# Building around a methionine on a Holliday junction resolvase

A methionine sits in a loop of this Holliday junction resolvase from Gammaproteobacteria, offering a long, greasy side chain in a site otherwise rich in lysine and arginine. Here an 89-residue minibinder is edited against that site. All structures are computed, and every verdict on binding is a prediction drawn from a modelled interface, with nothing measured.

Target sequence: MKILGVRCSTADFSYAVLSGSGENPDVLEVNTVSMPANYSQPEKLKWQFDELQTLNRKHEISGWAIKGAEPMATKGKSYADRVELEAMVSLSAAILGHDNVVRKVKPTIAKDLGLRGKAKALVEDLDYSKIDGLDKKSDKEFEAIVVAWSCL

Starting binder: HIRLRILQRQLQEREQQILQILRNQGMAPEDLAVVEQDFEEGLAENMPAELFMNPDEEDEEEERQLRERLRQLVEEARQIGRQVHQLQQ

Modelled complex:
Amino acid sequence: MKILGVRCSTADFSYAVLSGSGENPDVLEVNTVSMPANYSQPEKLKWQFDELQTLNRKHEISGWAIKGAEPMATKGKSYADRVELEAMVSLSAAILGHDNVVRKVKPTIAKDLGLRGKAKALVEDLDYSKIDGLDKKSDKEFEAIVVAWSCL
Amino acid sequence: HIRLRILQRQLQEREQQILQILRNQGMAPEDLAVVEQDFEEGLAENMPAELFMNPDEEDEEEERQLRERLRQLVEEARQIGRQVHQLQQ
């Protein structure tokens, strides 16, 4: 079973493909894909959808995890655009006949990783040794990894 | 003890204010339930404000003030939670 974790933004999206288990995660790919400059929102949506379709086929993805914006995020135009881009993840799964798409925020990710009750923060108490170079990933790549990891 | 009861009441008050802010900001009911369960299990001291924040987004002034209020409430709940745990040992 392979889980695609996705952290969207208006300038790029970060993703991680994980397999294995919560105790022994196996990272197959992590990357950030920059959107072409000058794209309008409709062009970004199409472009991102096409990239997701490629990823879904390349890895034979069978589960999708969206890292949602945290509740205290600013709810302006960038937020609305991000939510539209996140919908492309759900659409790409549905086209393959799947509906196992989840959206998670940090408290739920921490709970599902077993950090509840023993954790100070997702960043501070997560076992970084289970994934090589996790401490060197960008914030967006980190989020994509942990949301996918929480689904294993 | 009266001191423990006072601290538990003060802690619950902060926890309810935190939950209300998160609810008003549109946190999904299933995610809110996770936070609520953690509070019911006495885990406030383990829940830093960063769990509810995006680190990289620009703030409007009004939303910045709300975030600072939440940070204050969370830090108060963490400190009271520590005191509750110390008294229970």
């Amino acid at each position: 079973m392979k889980i695609l974790g996705v952290r969207c933004s208006t300038a790029d999206f970060s993703y991680a493909v994980l397999s294995g288990s919560g105790e022994n995660p196996d990272v197959l790919e992590v990357n950030t894909v920059s959107m072409p400059a000058n794209y309008s929102q409709p062009e970004k949506l199409k472009w991102q959808f096409d990239e997701l379709q490629t990823l879904n086929r390349k890895h034979e993805i069978s589960g999708w995890a969206i890292k949602g914006a945290e509740p205290m995020a600013t709810k302006g135009k960038s937020y609305a655009d991000r939510v539209e881009l996140e919908a492309m993840v759900s659409l790409s799964a549905a086209i393959l006949g799947h509906d196992n798409v989840v959206r998670k925020v940090k408290p739920t990710i921490a709970k599902d990783l077993g950090l509840r009750g023993k954790a100070k923060a997702l960043v501070e108490d997560l076992d970084y040794s289970k994934i090589d170079g996790l401490d060197k990933k960008s914030d967006k790549e980190f989020e994509a990894i942990v949301v996918a990891w929480s689904c294993l | 003890h009266i001191r423990l009861r006072i601290l538990q009441r003060q802690l619950q008050e902060r926890e309810q204010q935190i939950l209300q802010i998160l609810r008003n900001q549109g946190m999904a009911p299933e995610d809110l339930a996770v936070v609520e369960q953690d509070f019911e299990e006495g885990l406030a001291e383990n829940m830093p404000a960063e769990l509810f924040m995006n680190p990289d987004e620009e703030d409007e002034e009004e939303e910045r003030q709300l975030r600072e209020r939440l940070r204050q409430l969370v830090e108060e709940a963490r400190q009271i939670g520590r005191q509750v745990h110390q008294l229970q040992q």

The binder has three helices, with a long loop between the second and third. It meets the target mainly along two stretches: the loop around Met72, and the segment from Val105 to just beyond Lys120. Each step edits the working design, meaning the best binder so far.

## The flanking helices and the long loop

The first step pairs p.Gln25Lys with p.Val34Leu. Gln25, in helix 1, lies against target Met72 and hydrogen-bonds through its backbone to target Lys75. Val34, in helix 2, rests on target Pro107 and Lys111. The variant's affinity is estimated to be lower than the working design's, and it cannot be placed reliably. A lysine near target Lys75 may be repelled, though the larger leucine could also contribute.

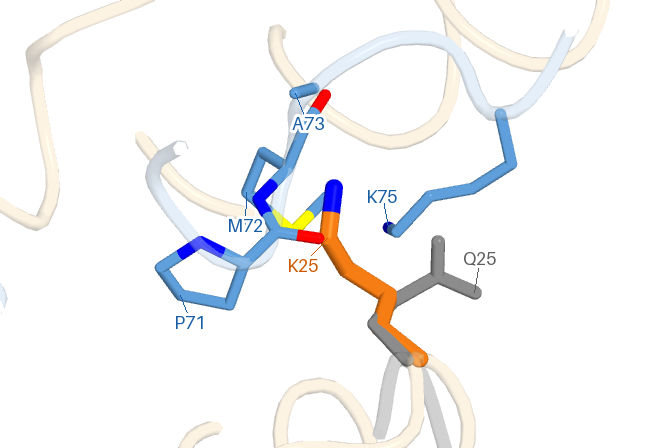
The p.Gln25Lys edit laid onto the earlier pose near target Met72 and Lys75, with the old side chain gray, the new one orange and target residues blue. Each close-up shows one of several predicted models, with close polar atoms joined by dashes; the text goes by what most predictions agree on, which may be fewer bonds.

Next come p.Asp38Gln, p.Pro55Tyr and p.Glu58Leu. Asp38 in helix 2 forms a salt bridge with target Arg116. In the long loop, Pro55 grazes target Lys106, Asp139 and Glu143, while the Glu58 backbone bonds to target Thr74. Predicted affinity sinks far below the working design's, with no dependable pose. Glutamine cannot form the salt bridge, which is one plausible cost among these edits.

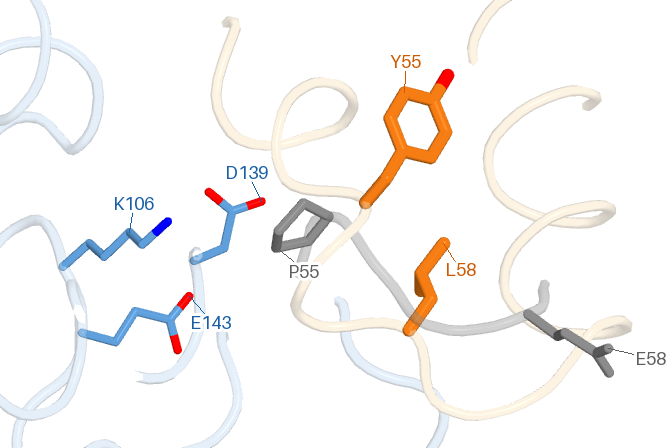
The p.Pro55Tyr and p.Glu58Leu edits with target Lys106, Asp139 and Glu143.

The edit p.Phe52Val changes a loop residue that leans on target Pro71 and Pro107 and shares a backbone hydrogen bond with target Met72. Binding drops sharply, per the model, and the binder's position becomes uncertain. Aromatic rings stack well against prolines, and a short, branched valine probably cannot fill that space.

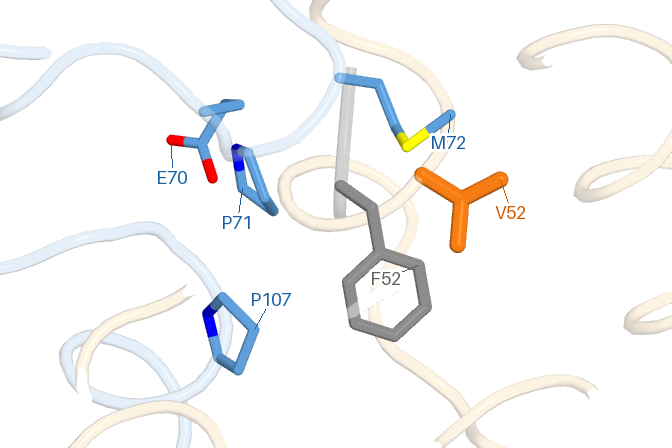
The p.Phe52Val edit laid onto the earlier pose among target Pro71, Met72 and Pro107.

Next door, p.Met53Val replaces a residue that touches target Met72 and bonds through its backbone to target Lys106. Affinity is estimated to be close to that of the working design, which stays unchanged. Val53 keeps the methionine contact. The Lys106 bond goes, as does one from binder Asn54 to target Glu70, but binder Asn46 gains contacts with target Gly117 and Lys120. These shifts may roughly cancel.

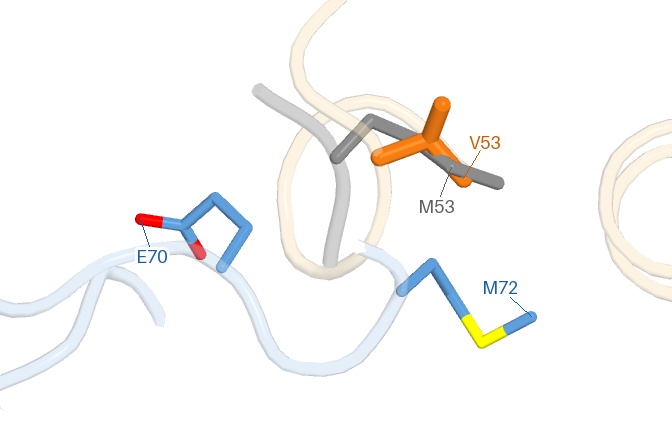
The p.Met53Val edit beside target Glu70 and Met72.

Another step combines p.Asp38Trp and p.Phe52Met, changing the partner of target Arg116 and the ring against the target's prolines. Affinity probably falls far below the working design's, and the model settles on no clear arrangement. Losing either the charge or the flat aromatic face could be responsible.

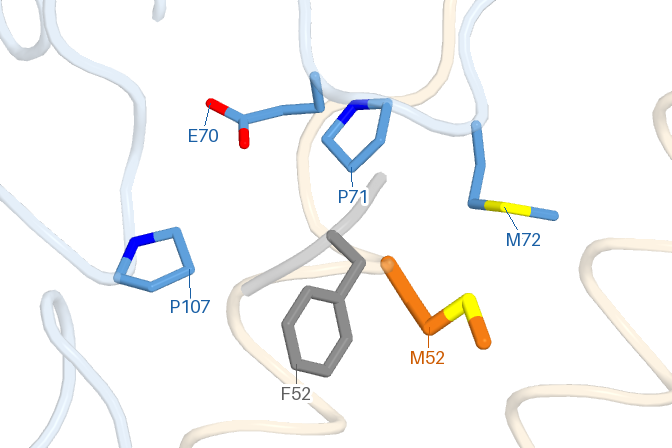
The p.Phe52Met edit laid onto the earlier pose near target Pro71, Met72 and Pro107.

The long loop then takes p.Pro48Gln, p.Asn54Glu and p.Asp56His. Pro48 sits against target Lys120 and Ala121. Asn54 touches target Ala69 and Glu70, bonding to the latter's backbone, and Asp56 has no lasting partner. Modelled binding drops steeply, leaving no trustworthy pose. A new acid near target Glu70 might be repelled, and removing proline might loosen the loop.

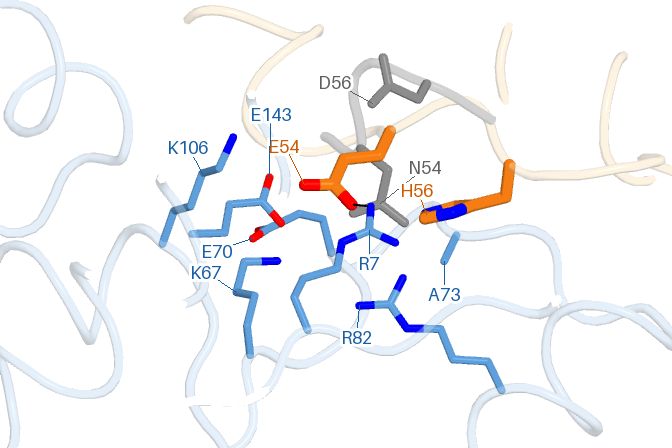
The p.Asn54Glu and p.Asp56His edits with target residues including Arg7, Glu70 and Lys106.

## Beside target Thr74 and Arg116

Farther along the loop, p.Asp59Pro replaces an aspartate that only brushes target Thr74. Affinity is estimated to be far higher, and this variant becomes the working design. Pro59 makes equally little contact. Elsewhere, binder Asn46 meets target Gly117 and binder Pro48 reaches target Val123 and Glu124, while binder Asn54 stops resting on target Glu70. Local contacts do not explain the gain. Proline restricts the backbone, so it may hold the loop in a shape suited to binding.

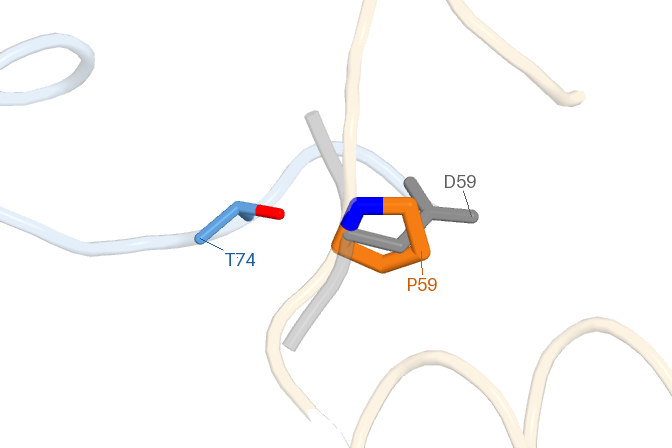
The p.Asp59Pro edit near target Thr74.

The next step joins p.Leu43His and p.Glu63Ser. Loop residue Leu43 lies against target Arg116 and Gly117, while Glu63 in helix 3 touches and hydrogen-bonds to target Thr74. Binding rises, per the model, and both edits carry forward. His43 keeps the leucine's contacts, and Ser63 keeps just the hydrogen bond. New bonds link the binder's Val34 backbone to target Arg116 and binder Asn46 to target Lys120, although binder Glu41 loses its salt bridge to that arginine. The added bonds may help, but neither edit can be credited alone.

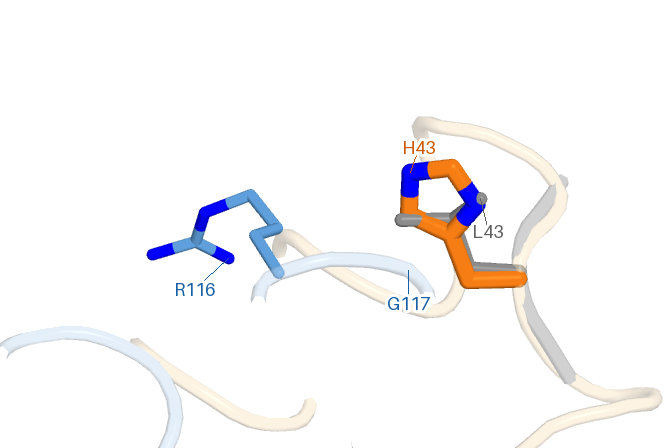
The p.Leu43His edit beside target Arg116 and Gly117.

Each helix now takes an edit: p.Gln25Glu, p.Asp38Glu and p.Arg67Ser. Gln25 contacts target Pro71, Met72 and Lys75, Asp38 pairs with target Arg116, and Arg67 leans on target Met72. Predicted affinity climbs above the working design's, so all three are kept. Glu25 preserves its predecessor's contacts, Ser67 scarcely reaches the methionine, and Glu38 holds the salt bridge while adding a bond to the target's Gly117 backbone. A few contacts elsewhere lapse, including the binder's Val34 backbone bond. The longer acid may fit better, and a more negative binder may suit this basic surface.

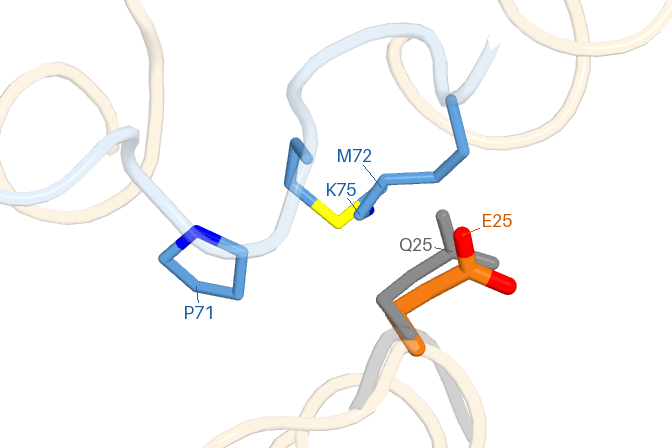
The p.Gln25Glu edit with target Pro71, Met72 and Lys75.

## Around target Pro71 and Pro107

The edits p.Gln8Arg, p.Glu25Gln and p.Val34Asn arrive together. Gln8 in helix 1 has no regular target contact, Glu25 lies on the target's methionine loop, and Val34 covers target Pro107 and Lys111. Estimated affinity is far lower than the working design's. Arg8 and Asn34 find no steady partners, and Gln25 only skims target Thr74 and Lys75. Since glutamine sits well at position 25 in earlier designs, the loss of valine's nonpolar surface is a reasonable suspect, though it is not isolated.

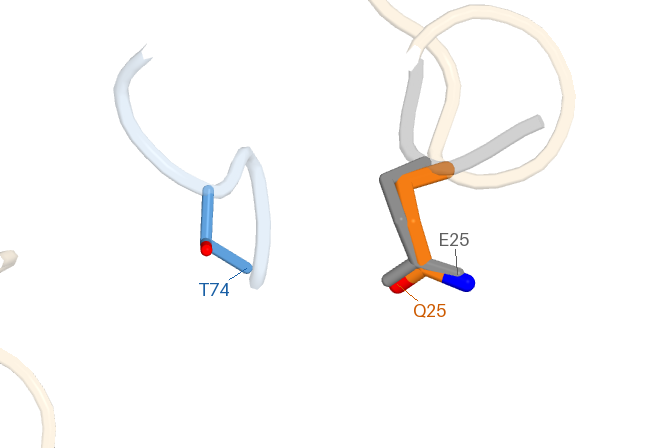
The p.Glu25Gln edit near target Thr74, with the old binder laid onto the new pose.

In the loop, p.Leu51Pro accompanies p.Phe52Leu. At this stage Leu51 nestles against target Ala119 and Val123, while Phe52 touches target Pro107 and bonds to the target's Met72 backbone. Affinity is expected to sink far below the working design's, and no convincing pose emerges. Leucine may be a poor substitute for the ring, and proline may distort the neighboring backbone.

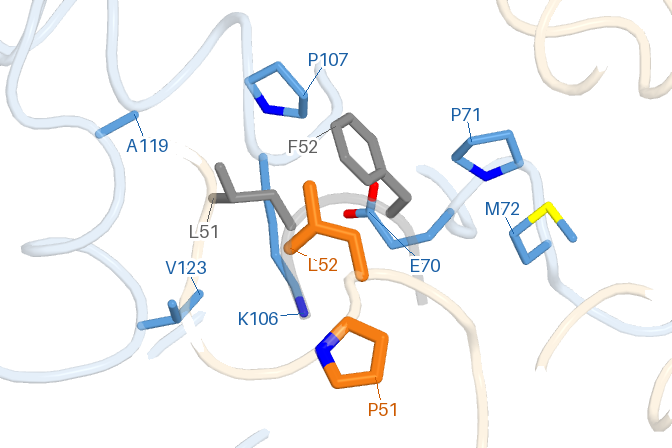
The p.Leu51Pro and p.Phe52Leu edits laid onto the earlier pose near target Met72, Pro107, Ala119 and Val123.

The following step makes p.Asp31Ala, p.Glu41Leu and p.Leu66Ala. In helix 2, Asp31 touches target Val105 and hydrogen-bonds to target Thr108, while Glu41 grazes target Arg116. Leu66 in helix 3 presses on target Met72. Computed binding drops heavily. All three new residues make only glancing contact, though the binder's Glu58 backbone regains its bond to target Thr74. Both alanines are probably too short to do their predecessors' jobs.

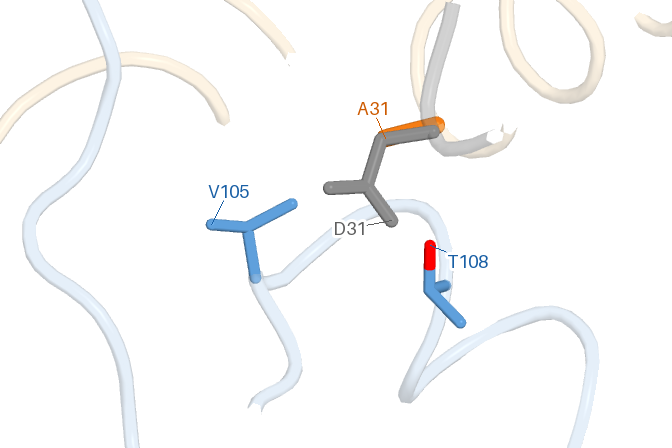
The p.Asp31Ala edit with target Val105 and Thr108.

## The polar contacts along the target's loops

On its own, p.Glu38Gln alters the residue that pairs with target Arg116 and bonds to the target's Gly117 backbone. Affinity is estimated to be far lower than the working design's. Gln38 keeps the hydrogen bond but loses both the salt bridge and its packing against the arginine, while binder Leu51 picks up target Lys106. Glutamine and glutamate are nearly the same size, so the negative charge is very likely what matters.

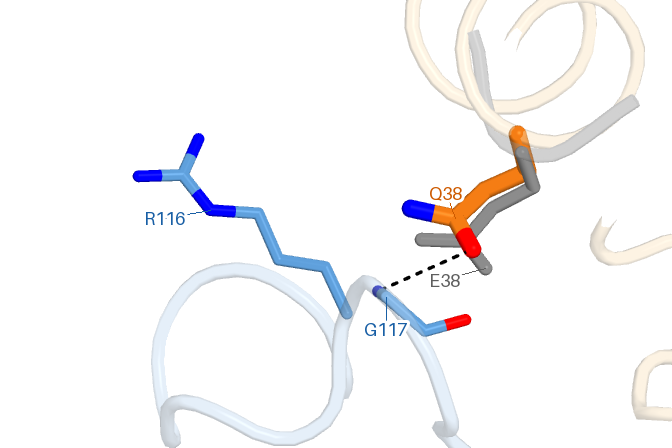
The p.Glu38Gln edit beside target Arg116 and Gly117.

With p.Glu25Tyr, a ring replaces the acid that rests on target Pro71 and Met72 and bonds through its backbone to target Lys75. Predicted affinity falls far below the working design's. Tyr25 keeps the packing but loses the bond, and binder Glu41 recovers its salt bridge to target Arg116. The bulky ring may shift the end of helix 1, and it also removes a negative charge near the target's lysine.

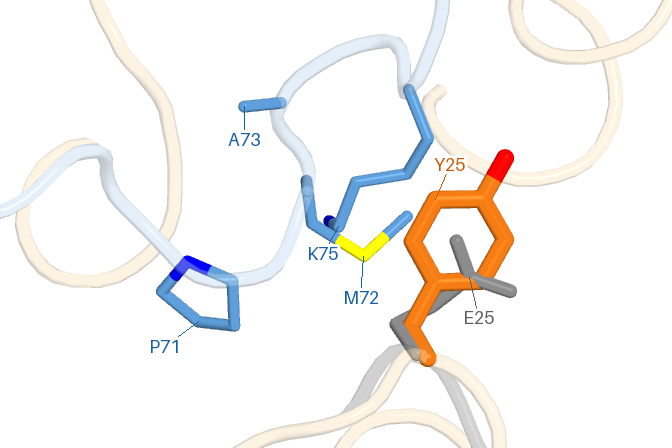
The p.Glu25Tyr edit with target Pro71, Met72 and Lys75.

Next are p.Asp31Phe and p.Glu57Ser. Asp31 meets target Val105 and Thr108. Loop residue Glu57 lies across target Ala73 and Thr74, bonding to the threonine's backbone and side chain. Binding drops a long way in the model, which cannot place the binder with confidence. Phenylalanine cannot replace aspartate's hydrogen bond and serine lacks glutamate's reach, so either could be at fault.

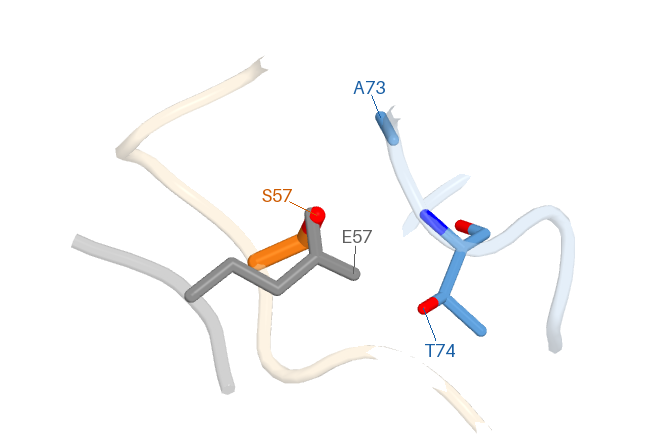
The p.Glu57Ser edit laid onto the earlier pose beside target Ala73 and Thr74.

The edit p.Asp56Glu lengthens a loop residue that now forms a salt bridge with target Arg7. Estimated affinity is close to the working design's, and the edit is not kept. Glu56 makes the same bridge, suggesting that this spot accommodates either length of acid.

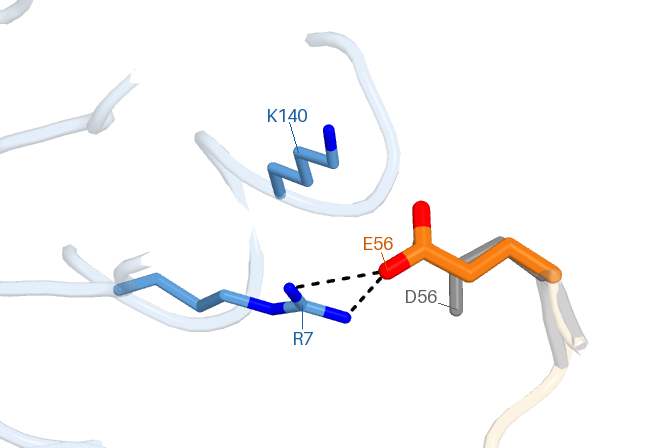
The p.Asp56Glu edit with target Arg7 and Lys140.

Another step brings p.Glu25Phe, p.Leu51Ile and p.Phe52Ile. Glu25 contacts the target's methionine loop, Leu51 touches target Ala119 and Val123, and Phe52 links target Met72 and Pro107. Affinity probably sinks far below the working design's, with no reliable modelled pose. The result echoes tyrosine at binder position 25 and valine at 52, so both a bulky ring at the former and a lost ring at the latter may contribute.

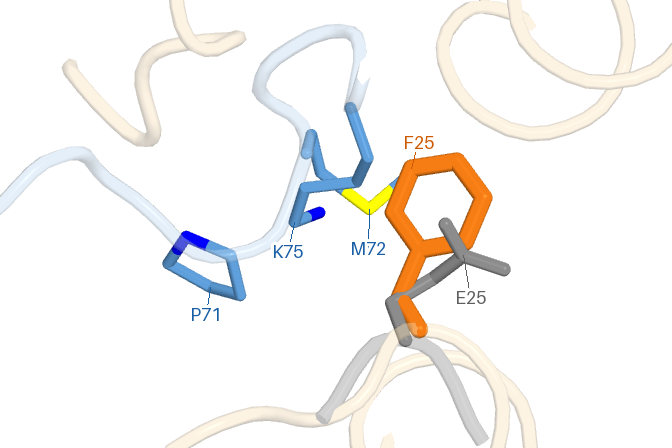
The p.Glu25Phe edit laid onto the earlier pose near target Pro71, Met72 and Lys75.

The edit p.Asn46Glu changes a loop residue that fits against target Gly117 and Lys120, hydrogen-bonding to both backbones and to the lysine's side chain. Binding drops sharply, per the model. Glu46 loses that network and simply touches target Lys118, while binder Leu51 gains contact with target Lys106. Asparagine's amide can donate a hydrogen bond, which the longer, charged glutamate side chain cannot. That fit seems to outweigh any attraction to the nearby lysines.

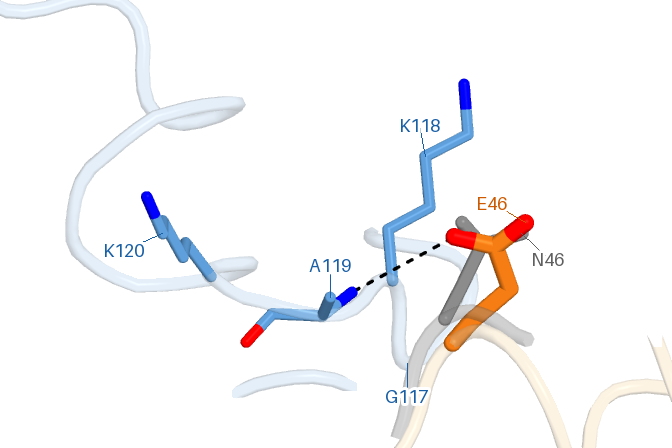
The p.Asn46Glu edit with target Gly117, Lys118, Ala119 and Lys120.

## The whole interface

The best design overall carries p.Gln25Glu, p.Asp38Glu, p.Leu43His, p.Asp59Pro, p.Glu63Ser and p.Arg67Ser. Its predicted binding is far better than the starting binder's, and its interface is modelled with confidence.

Final binder: HIRLRILQRQLQEREQQILQILRNEGMAPEDLAVVEQEFEEGHAENMPAELFMNPDEEPEEESRQLSERLRQLVEEARQIGRQVHQLQQ

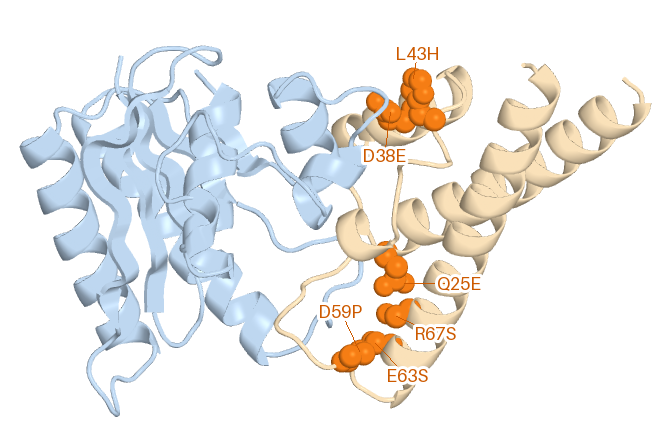
The whole final complex, with the target pale blue, the binder pale orange and side chains that differ from the start shown as orange spheres.

The predictions favor a nonpolar center. Binder Ile21, Met53, Leu66 and Leu70 surround target Met72, while binder Leu22, Met27, Val34, Val35 and Phe52 cover the target's prolines. Position 52 appears to need its aromatic ring: every variant without it fares far worse, although only valine is tested alone. Position 53 accepts methionine or valine.

Around that center, they favor well-placed polar groups on the binder. These are an acid at 38 for target Arg116, asparagine at 46 for target Gly117 and Lys120, and glutamate over an aromatic residue at 25. Either acid serves at 56 opposite target Arg7, and proline is preferred to aspartate at 59, probably for loop shape. Binder Asp31 and Glu57 look worth keeping for their bonds to the target's threonines, though that evidence comes from combined edits.

By the same predictions, a designer should avoid neutralizing binder position 38, removing the ring at 52, or assuming that a basic target welcomes an acid anywhere. Negative charge is favored where it leaves the existing hydrogen bonds intact.